# Side-chain replacements in a minibinder against a DUF306 protein

A phenylalanine on a β-strand, with arginines nearby, marks the binding site on this target, a DUF306 domain-containing protein from Odoribacteraceae. The binder is a 79-residue miniprotein. Every structure and binding effect described here comes from computational prediction rather than measurement.

Target sequence: MKTILFLILIGLGVTACNSSRNIVKLTGVKWVLEKLDGKPLQMKENGNKVYIHFNDTEKRADGMAGCNRFFGGYELDGKTLKFSQMGSTRMACPDMEVESAFFKMLENTDRFEIKDHTLLLMNRNQVLAEFKSEPLKEK

Starting binder: VREVELEDPDGRPVRVRWERLAPRRFRFSTDEREQEEEVQKPNDIRRFAFAFFMQSAGEFTDEQERRAEREFDRRFAQQ

Computed backbone of the complex, before any changes:
């Protein structure tokens, strides 16, 4: 008679995790960096973000690496992902060490994985960076 | 020297200029700063210019950024 209570959440939250129906694509999504080299991202300047967006039309990646904007090419073949010809603005910023580490991470990336709303950029089997997709916002 | 001027989401005009210094070296500037870059591909001139525009402009939503890029590209092509 009383065991019903422990079953309350089983059918509610868990069944909503049909990830095959909610596959987030690499392109057309703003990916906000949360971890770099296994460590949570820490920024000296509040409000500064590191994010990347993949544009399918021009095969272009672009975004923010702290206070500098960047862009470059990318190539996809299955799960293989390579960045090329990265350019950026070069303002002096409080978080230049993070920017340098981010660009080095992009340079070392050779593949990716997406699990739910998380993007992993990898070298072989090593996770170099972890991103979360950002919902669209209007200003 | 060539330039594009476009308004940011707050209606503030933002002007980006670029000047060829050598076959693959350019100076990109806004009212606030300038930077010299070696440009590997011709289309990278536009990409640098738009990056400098966005850097000097205020915050964009993703939709506003797409619209701004289309208009920027149109005006860039007129140069």
């Amino acid at each position: 008679m009383k065991t019903i209570l422990f079953l309350i959440l089983i059918g509610l939250g868990v069944t909503a995790c049909n990830s095959s129906r909610n596959i987030v694509k690499l392109t057309g999504v703003k990916w906000v960096l949360e971890k770099l080299d296994g460590k949570p991202l820490q920024m000296k300047e509040n409000g500064n973000k590191v994010y990347i967006h993949f544009n399918d039309t021009e095969k272009r990646a672009d975004g923010m690496a702290g206070c500098n904007r960047f862009f470059g090419g990318y190539e996809l073949d299955g799960k293989t992902l390579k960045f090329s010809q990265m350019g950026s603005t070069r303002m002096a910023c409080p978080d230049m060490e993070v920017e340098s580490a981010f660009f080095k991470m992009l340079e070392n990336t050779d593949r990716f994985e997406i699990k739910d709303h998380t993007l992993l950029l990898m070298n072989r089997n090593q996770v170099l960076a972890e991103f979360k997709s950002e919902p669209l916002k209007e200003k | 020297v060539r330039e594009v001027e476009l308004e940011d989401p707050d209606g503030r005009p933002v002007r980006v200029r670029w000047e060829r210094l050598a076959p693959r070296r350019f100076r990109f500037s806004t009212d606030e700063r300038e930077q010299e870059e070696e440009v590997q591909k011709p289309n990278d001139i536009r990409r640098f210019a738009f990056a400098f525009f966005m850097q000097s402009a205020g915050e964009f939503t993703d939709e506003q950024e797409r619209r701004a890029e289309r208009e920027f590209d149109r005006r860039f092509a007129q140069q």

The binder's first helix lies against target Phe71, Arg60 and Arg69, its fourth strand follows the target loop from Ser88 to Met91, and its second helix adds charged contacts. Below, target residues are always identified as such; all others belong to the binder. Each variant is built from and compared with the current lead, initially the starting binder.

## Variant 1: positions 51 and 55

The replacements are alanine 51 to valine and glutamine 55 to tyrosine. Ala51 rests on target Phe71. Gln55 hydrogen-bonds to target Thr89 and the backbone of target Cys67 and Arg69.

The binder bearing both is predicted to underperform the current lead. It cannot be placed reliably on the target, perhaps because the larger side chains crowd a close-fitting surface or because the glutamine's hydrogen bonds are missed.

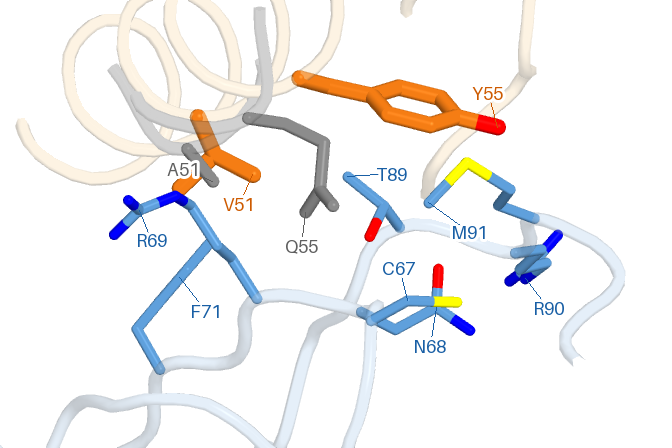
Glutamine 55 to tyrosine and alanine 51 to valine (old side chains gray, new orange), with target Cys67, Arg69, Phe71 and Thr89 (blue). Dashes in these pictures mark polar contacts in a single prediction; the text counts only contacts that most of the models share.

## Variant 2: positions 36 and 48

This variant changes glutamate 36 to methionine and phenylalanine 48 to isoleucine. The Glu36 backbone hydrogen-bonds to target Arg90, and Phe48 lies against target Phe71.

It is modelled to bind about as well, and the lead stays. Met36 only grazes target Arg90, while Ile48 still meets target Phe71, suggesting that this contact does not require an aromatic ring.

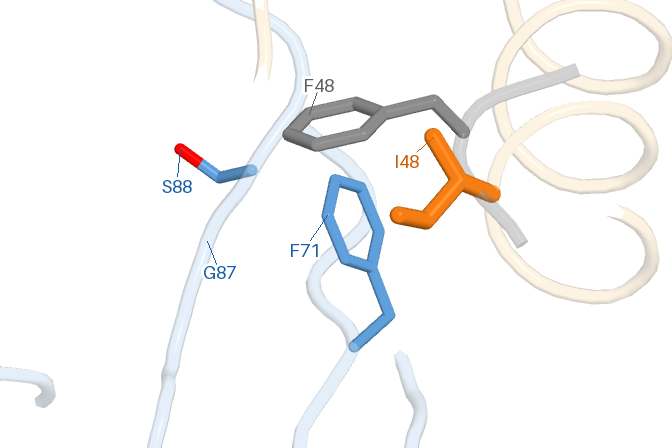
Phenylalanine 48 to isoleucine, with target Phe71, Gly87 and Ser88.

## Variant 3: positions 33 and 54

Next come arginine 33 to methionine and methionine 54 to leucine. Arg33 touches target Met91, and Met54 lies along target Arg69.

This variant probably binds far better, according to the prediction, and becomes the current lead. Met33 contacts target Thr89 and Met91, while Leu54 stays against target Arg69. Methionine may suit the loop by removing a positive charge near target Arg90, and the less flexible leucine may pack at lower entropic cost. Their contributions cannot be separated.

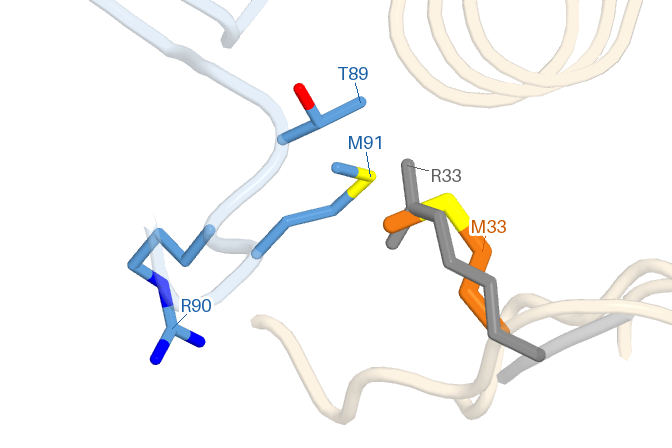
Arginine 33 to methionine, with target Thr89, Arg90 and Met91.

## Variant 4: positions 54 and 66

The replacements are leucine 54 to methionine and arginine 66 to leucine. Leu54 contacts target Arg69, and Arg66 forms a salt bridge with target Glu138.

The resulting binder is computed to underperform the lead. Met54 still touches target Arg69, but Leu66 finds no lasting partner. The lost salt bridge, a poorer fit of methionine, or both could be responsible.

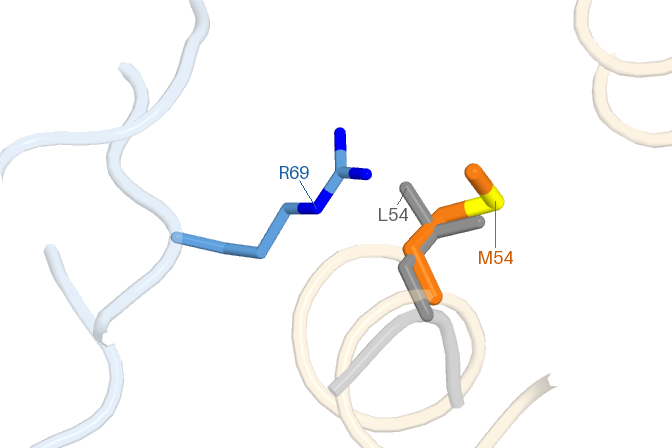
Leucine 54 to methionine, with target Arg69.

## Variant 5: positions 44 and 55

Here aspartate 44 to isoleucine accompanies glutamine 55 to aspartate. Asp44 brushes target Phe71, while Gln55 hydrogen-bonds to target Cys67, Arg69 and Thr89.

Predicted binding is far worse, and no dependable bound arrangement emerges. Aspartate is shorter than glutamine and its side chain lacks a hydrogen-bond donor, so it plausibly cannot sustain that network. Ile44 may also contribute.

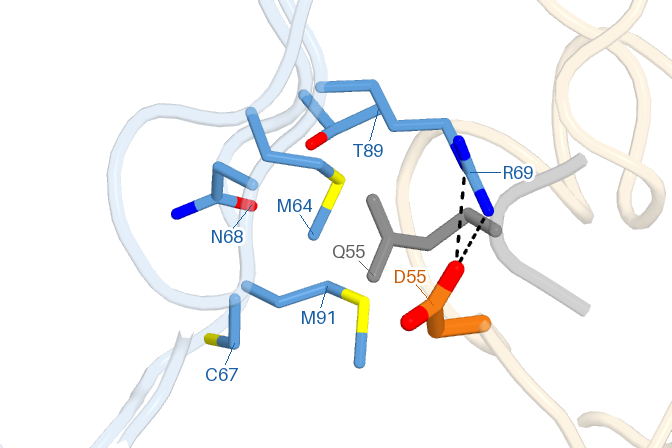
Glutamine 55 to aspartate, with target Cys67, Arg69, Thr89 and Met91.

## Variant 6: positions 51 and 52

This variant changes alanine 51 to phenylalanine and phenylalanine 52 to alanine. The original residues sit against target Phe71 and Thr89, respectively.

It is expected to bind far worse, and its position on the target is uncertain. The new ring may lack room at position 51, while Ala52 may leave a gap over target Thr89.

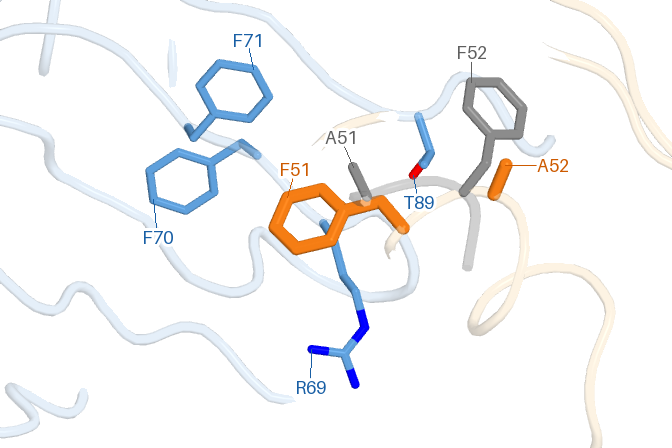
Alanine 51 to phenylalanine and phenylalanine 52 to alanine, with target Arg69, Phe71 and Thr89.

## Variant 7: positions 35, 43 and 54

The replacements are glutamine 35 to threonine, asparagine 43 to tryptophan and leucine 54 to glutamine. Gln35 hydrogen-bonds to the backbone of target Ser88 and Arg90, Asn43 has no consistent partner, and Leu54 contacts target Arg69.

The binder bearing all three falls far below the lead in the prediction. Thr35 and Trp43 only skim the target, although Gln54 hydrogen-bonds to target Arg69. Threonine seems too short to reach the loop backbone, a loss the new bond may not repay.

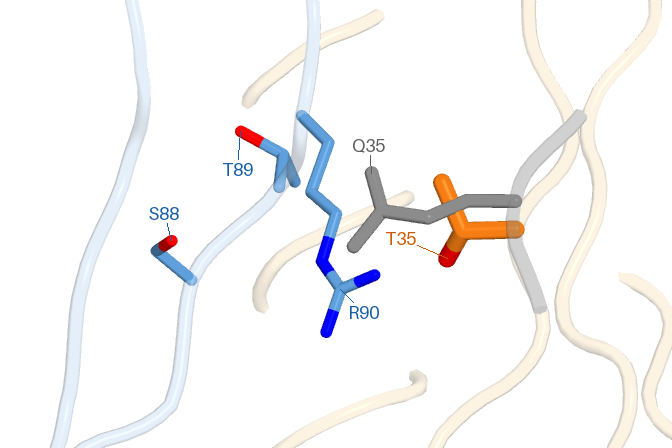
Glutamine 35 to threonine, with target Ser88, Thr89 and Arg90.

## Variant 8: positions 36, 54 and 63

This variant combines glutamate 36 to isoleucine, leucine 54 to glycine and glutamate 63 to glutamine. The Glu36 backbone bonds to target Arg90, Leu54 touches target Arg69, and Glu63 sits near the similarly charged target Glu138.

It is predicted to bind worse. Ile36 keeps the backbone bond, Gln63 touches target Lys139, and the Gly54 backbone hydrogen-bonds to target Arg69. Glycine is a likely liability, since it removes side-chain packing and tends to destabilize helices.

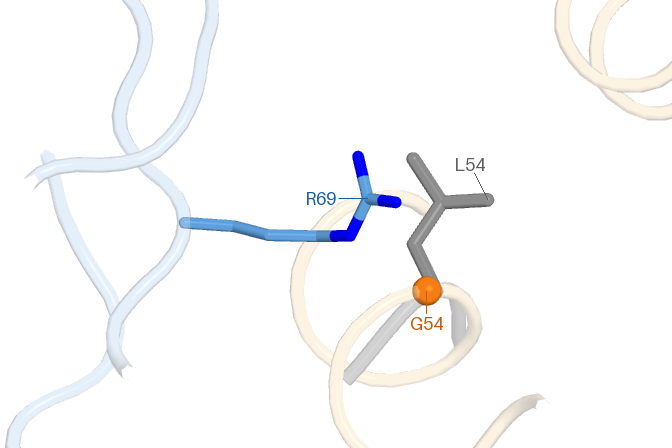
Leucine 54 to glycine, with target Arg69.

## Variant 9: positions 47 and 65

Next are arginine 47 to valine and glutamate 65 to lysine. Arg47 lies against target Phe71 and, despite their shared charge, target Arg60. Glu65 forms a salt bridge with target Arg69.

The model indicates that this variant probably binds worse. Val47 retains both packing partners. Lys65 pairs with target Asp62 but brings positive charge beside target Arg69, which may outweigh any relief at position 47.

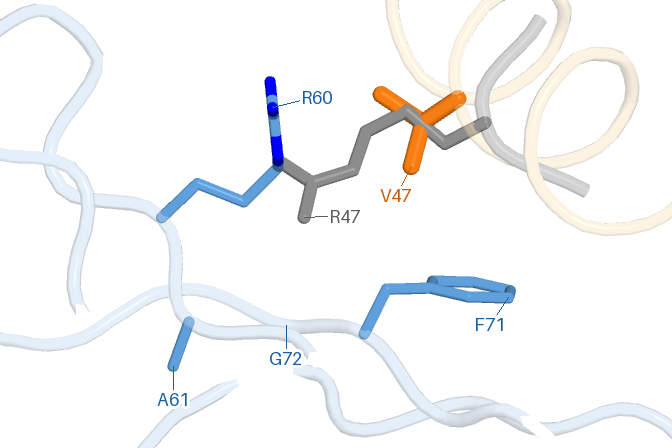
Arginine 47 to valine, with target Arg60 and Phe71.

## Variant 10: positions 33 and 35

The replacements are methionine 33 to tyrosine and glutamine 35 to glutamate. Met33 contacts target Thr89 and Met91, and Gln35 bonds to the backbone of the same loop.

This binder is computed to underperform the lead by a wide margin. Tyr33 keeps only target Met91, and Glu35 touches target Arg90 and Met91 without hydrogen bonding. Unlike an amide, a carboxylate cannot donate to a backbone carbonyl, which may explain the decline.

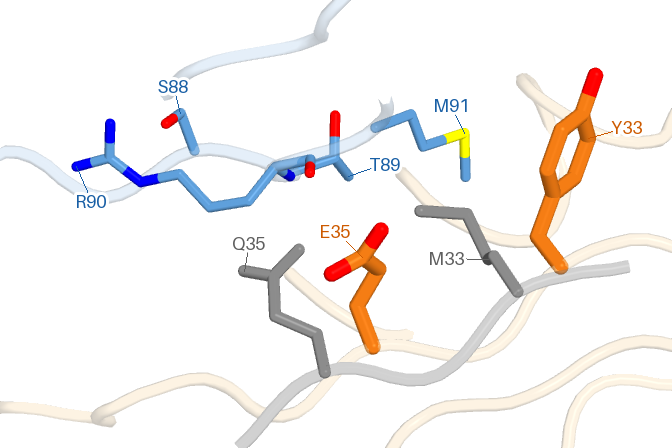
Glutamine 35 to glutamate and methionine 33 to tyrosine, with target Ser88 through Met91.

## Variant 11: positions 35 and 37

Here glutamine 35 to tryptophan joins glutamate 37 to tyrosine. Gln35 bonds to the target loop's backbone, and Glu37 forms a salt bridge with target Arg90.

The variant is modelled to bind far worse. Trp35 rests on target Arg90 and Tyr37 on target Phe71, but this aromatic packing apparently cannot replace the lost polar interactions.

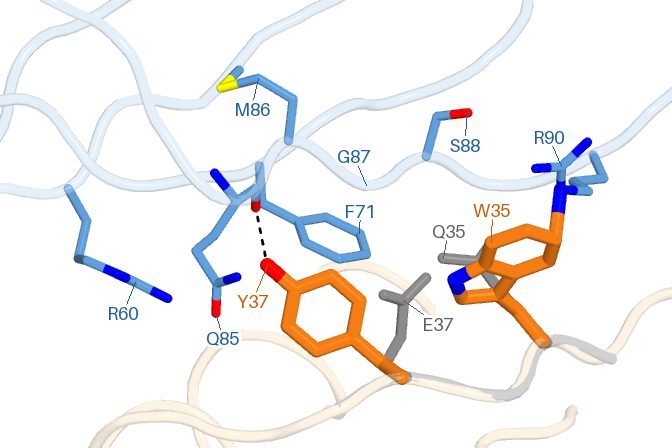
Glutamine 35 to tryptophan and glutamate 37 to tyrosine, with target Phe71, Ser88 and Arg90 and the old binder superimposed on the new pose.

## Variant 12: positions 37 and 55

This variant changes glutamate 37 to alanine and glutamine 55 to aspartate. Glu37 pairs with target Arg90, and Gln55 bonds to target Cys67, Arg69 and Thr89.

It is expected to bind worse. The binder shifts: Ala37 meets target Thr89, Asp55 forms a salt bridge with target Arg69, and Glu36 and Glu38 pair backbone to backbone with the target loop. These gains seem not to offset the hydrogen bonds that Gln35 and Gln55 previously supplied.

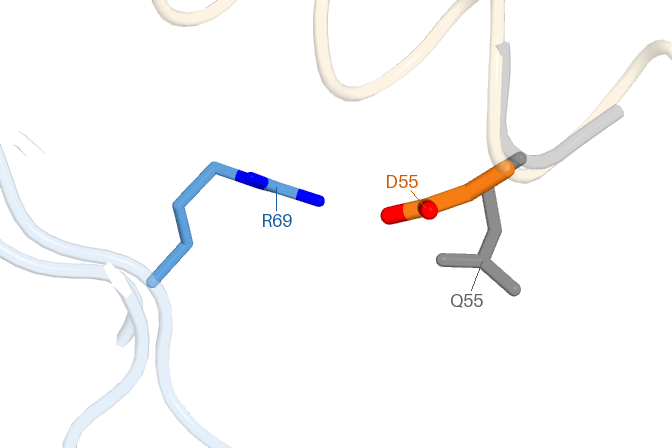
Glutamine 55 to aspartate, with target Arg69 and the old binder superimposed on the new pose.

## Variant 13: positions 35, 47 and 63

The replacements are glutamine 35 to glutamate, arginine 47 to alanine and glutamate 63 to arginine. Gln35 bonds to target Ser88 and Arg90, Arg47 contacts target Arg60 and Phe71, and Glu63 lies near target Glu138.

The binder bearing them is predicted to trail the lead. Arg63 gains a salt bridge with target Glu138, but Glu35 hydrogen-bonds only to target Arg90, and Ala47 no longer reaches target Arg60. Either loss could outweigh the gain.

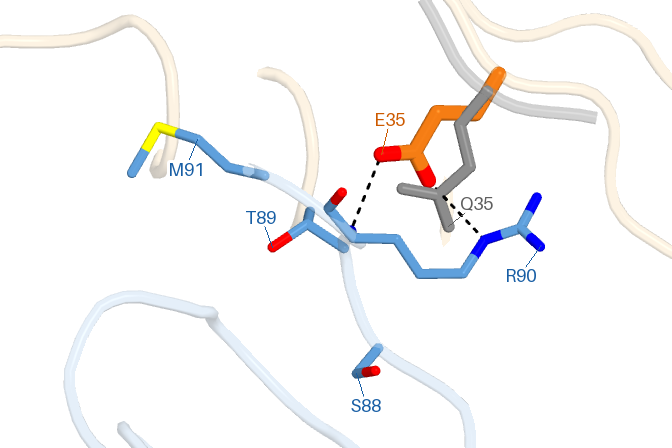
Glutamine 35 to glutamate, with target Ser88 through Met91.

## Variant 14: positions 35 and 47

Glutamine 35 to glutamate now accompanies arginine 47 to phenylalanine. Gln35 holds the target loop, and Arg47 spans target Arg60 and Phe71.

Computed binding is far worse. Glu35 again keeps only the hydrogen bond to target Arg90. Phe47 retains both packing partners, but Ala51 loses contact with target Phe71, so the ring may disturb the helix's seating and compound the missing amide.

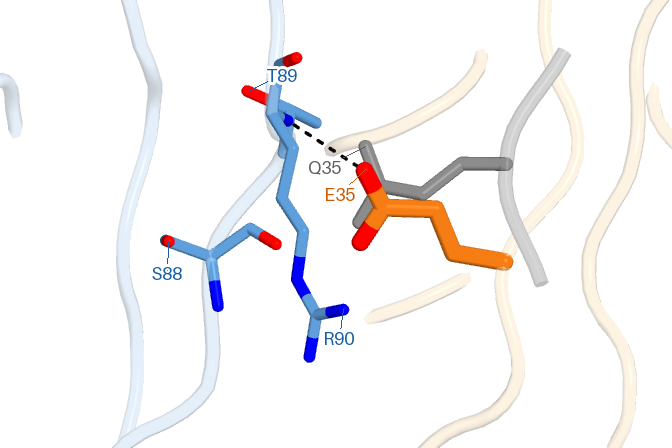
Glutamine 35 to glutamate, with target Ser88, Thr89 and Arg90.

## Variant 15: positions 33, 47 and 48

This variant combines methionine 33 to tyrosine, arginine 47 to glutamate and phenylalanine 48 to tyrosine. Met33 touches target Thr89 and Met91, Arg47 target Arg60 and Phe71, and Phe48 target Phe71 and Gly87.

It probably binds better, by the prediction, and becomes the current lead. Tyr33 contacts target Met91, Tyr48 keeps its predecessor's partners, and Glu47 preserves packing while forming a salt bridge with target Arg60. Turning repulsion into attraction is a plausible cause, though it is not isolated. The presence of Tyr33 here also points toward Glu35 as the main problem in variant 10.

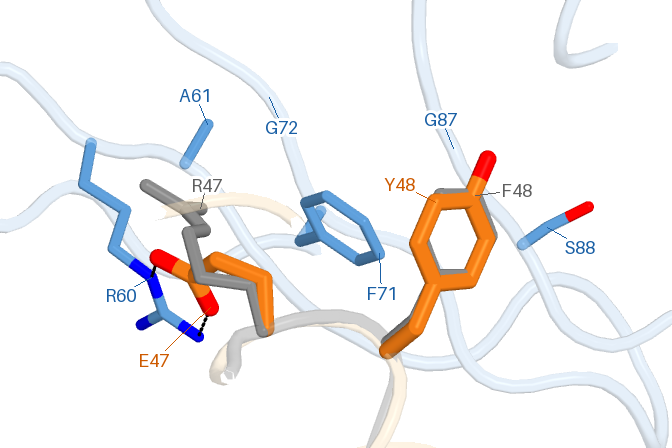
Arginine 47 to glutamate and phenylalanine 48 to tyrosine, with target Arg60, Phe71 and Gly87.

## Variant 16: positions 35, 51 and 54

The replacements are glutamine 35 to phenylalanine, alanine 51 to arginine and leucine 54 to glutamate. Gln35 bonds to the target loop, Ala51 lightly touches target Arg69, Phe71 and Thr89, and Leu54 lies along target Arg69.

This binder is modelled to fall far short of the lead. Arg51 contacts target Asp62 and Phe71, and Glu54 forms a salt bridge with target Arg69. Phe35 offers only packing, however, and Glu36 loses its bond to target Arg90, suggesting a weakened hold on the loop.

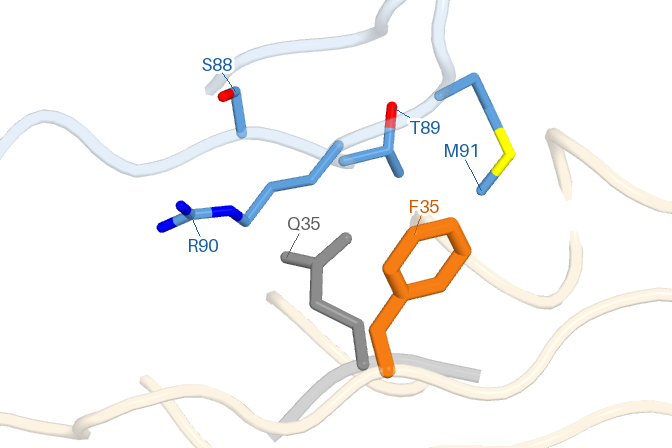
Glutamine 35 to phenylalanine, with target Ser88 through Met91.

## Variant 17: positions 47 and 52

This variant changes glutamate 47 to leucine and phenylalanine 52 to tyrosine. Glu47 pairs with target Arg60 and touches target Phe71, while Phe52 covers target Thr89.

It is predicted to bind better and becomes the current lead. Leu47 keeps both packing partners, so the salt bridge appears dispensable. Tyr52 stays on target Thr89 and adds a hydrogen bond to the backbone of target Arg90, a possible source of the gain. Elsewhere, Arg46 pairs with target Glu58, and Gln35 trades its loop packing and its bond to target Ser88 for another bond to target Arg90.

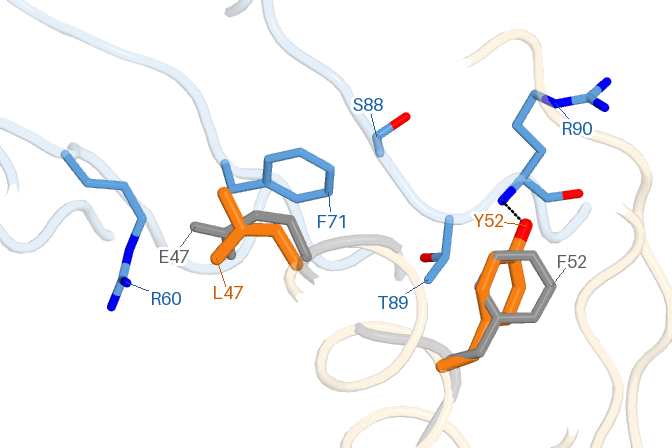
Glutamate 47 to leucine and phenylalanine 52 to tyrosine, with target Arg60, Phe71, Thr89 and Arg90.

## What the target wants from a binder

Variant 17 is the best design overall, with a confidently modelled interface and far better predicted binding than the start. It carries the replacements Tyr33, Leu47, Tyr48, Tyr52 and Leu54.

Final binder: VREVELEDPDGRPVRVRWERLAPRRFRFSTDEYEQEEEVQKPNDIRLYAFAYFLQSAGEFTDEQERRAEREFDRRFAQQ

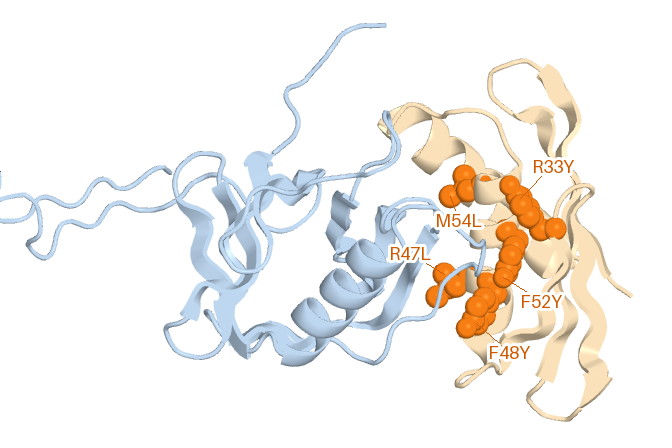
The final complex, with the target pale blue, the binder pale orange and side chains that differ from the start as orange spheres.

The predictions favor glutamine at positions 35 and 55, where neutral amides hydrogen-bond to the target backbone; every variant replacing either ranks lower. Around target Phe71 they favor leucine at 47, tyrosine at 48 and a small alanine at 51. Tyrosines at 33 and 52 suit the target loop, and leucine at 54 suits the aliphatic stem of target Arg69. Glu37, Glu65 and Glu69 complement target Arg90, Arg69 and Arg60, respectively.

The predictions disfavor bulk at 51, glycine or polar residues at 54, positive charge at 65, and giving up the glutamines' hydrogen bonds for aromatic packing or a new salt bridge. Because every variant carries several replacements, each of these preferences remains an inference.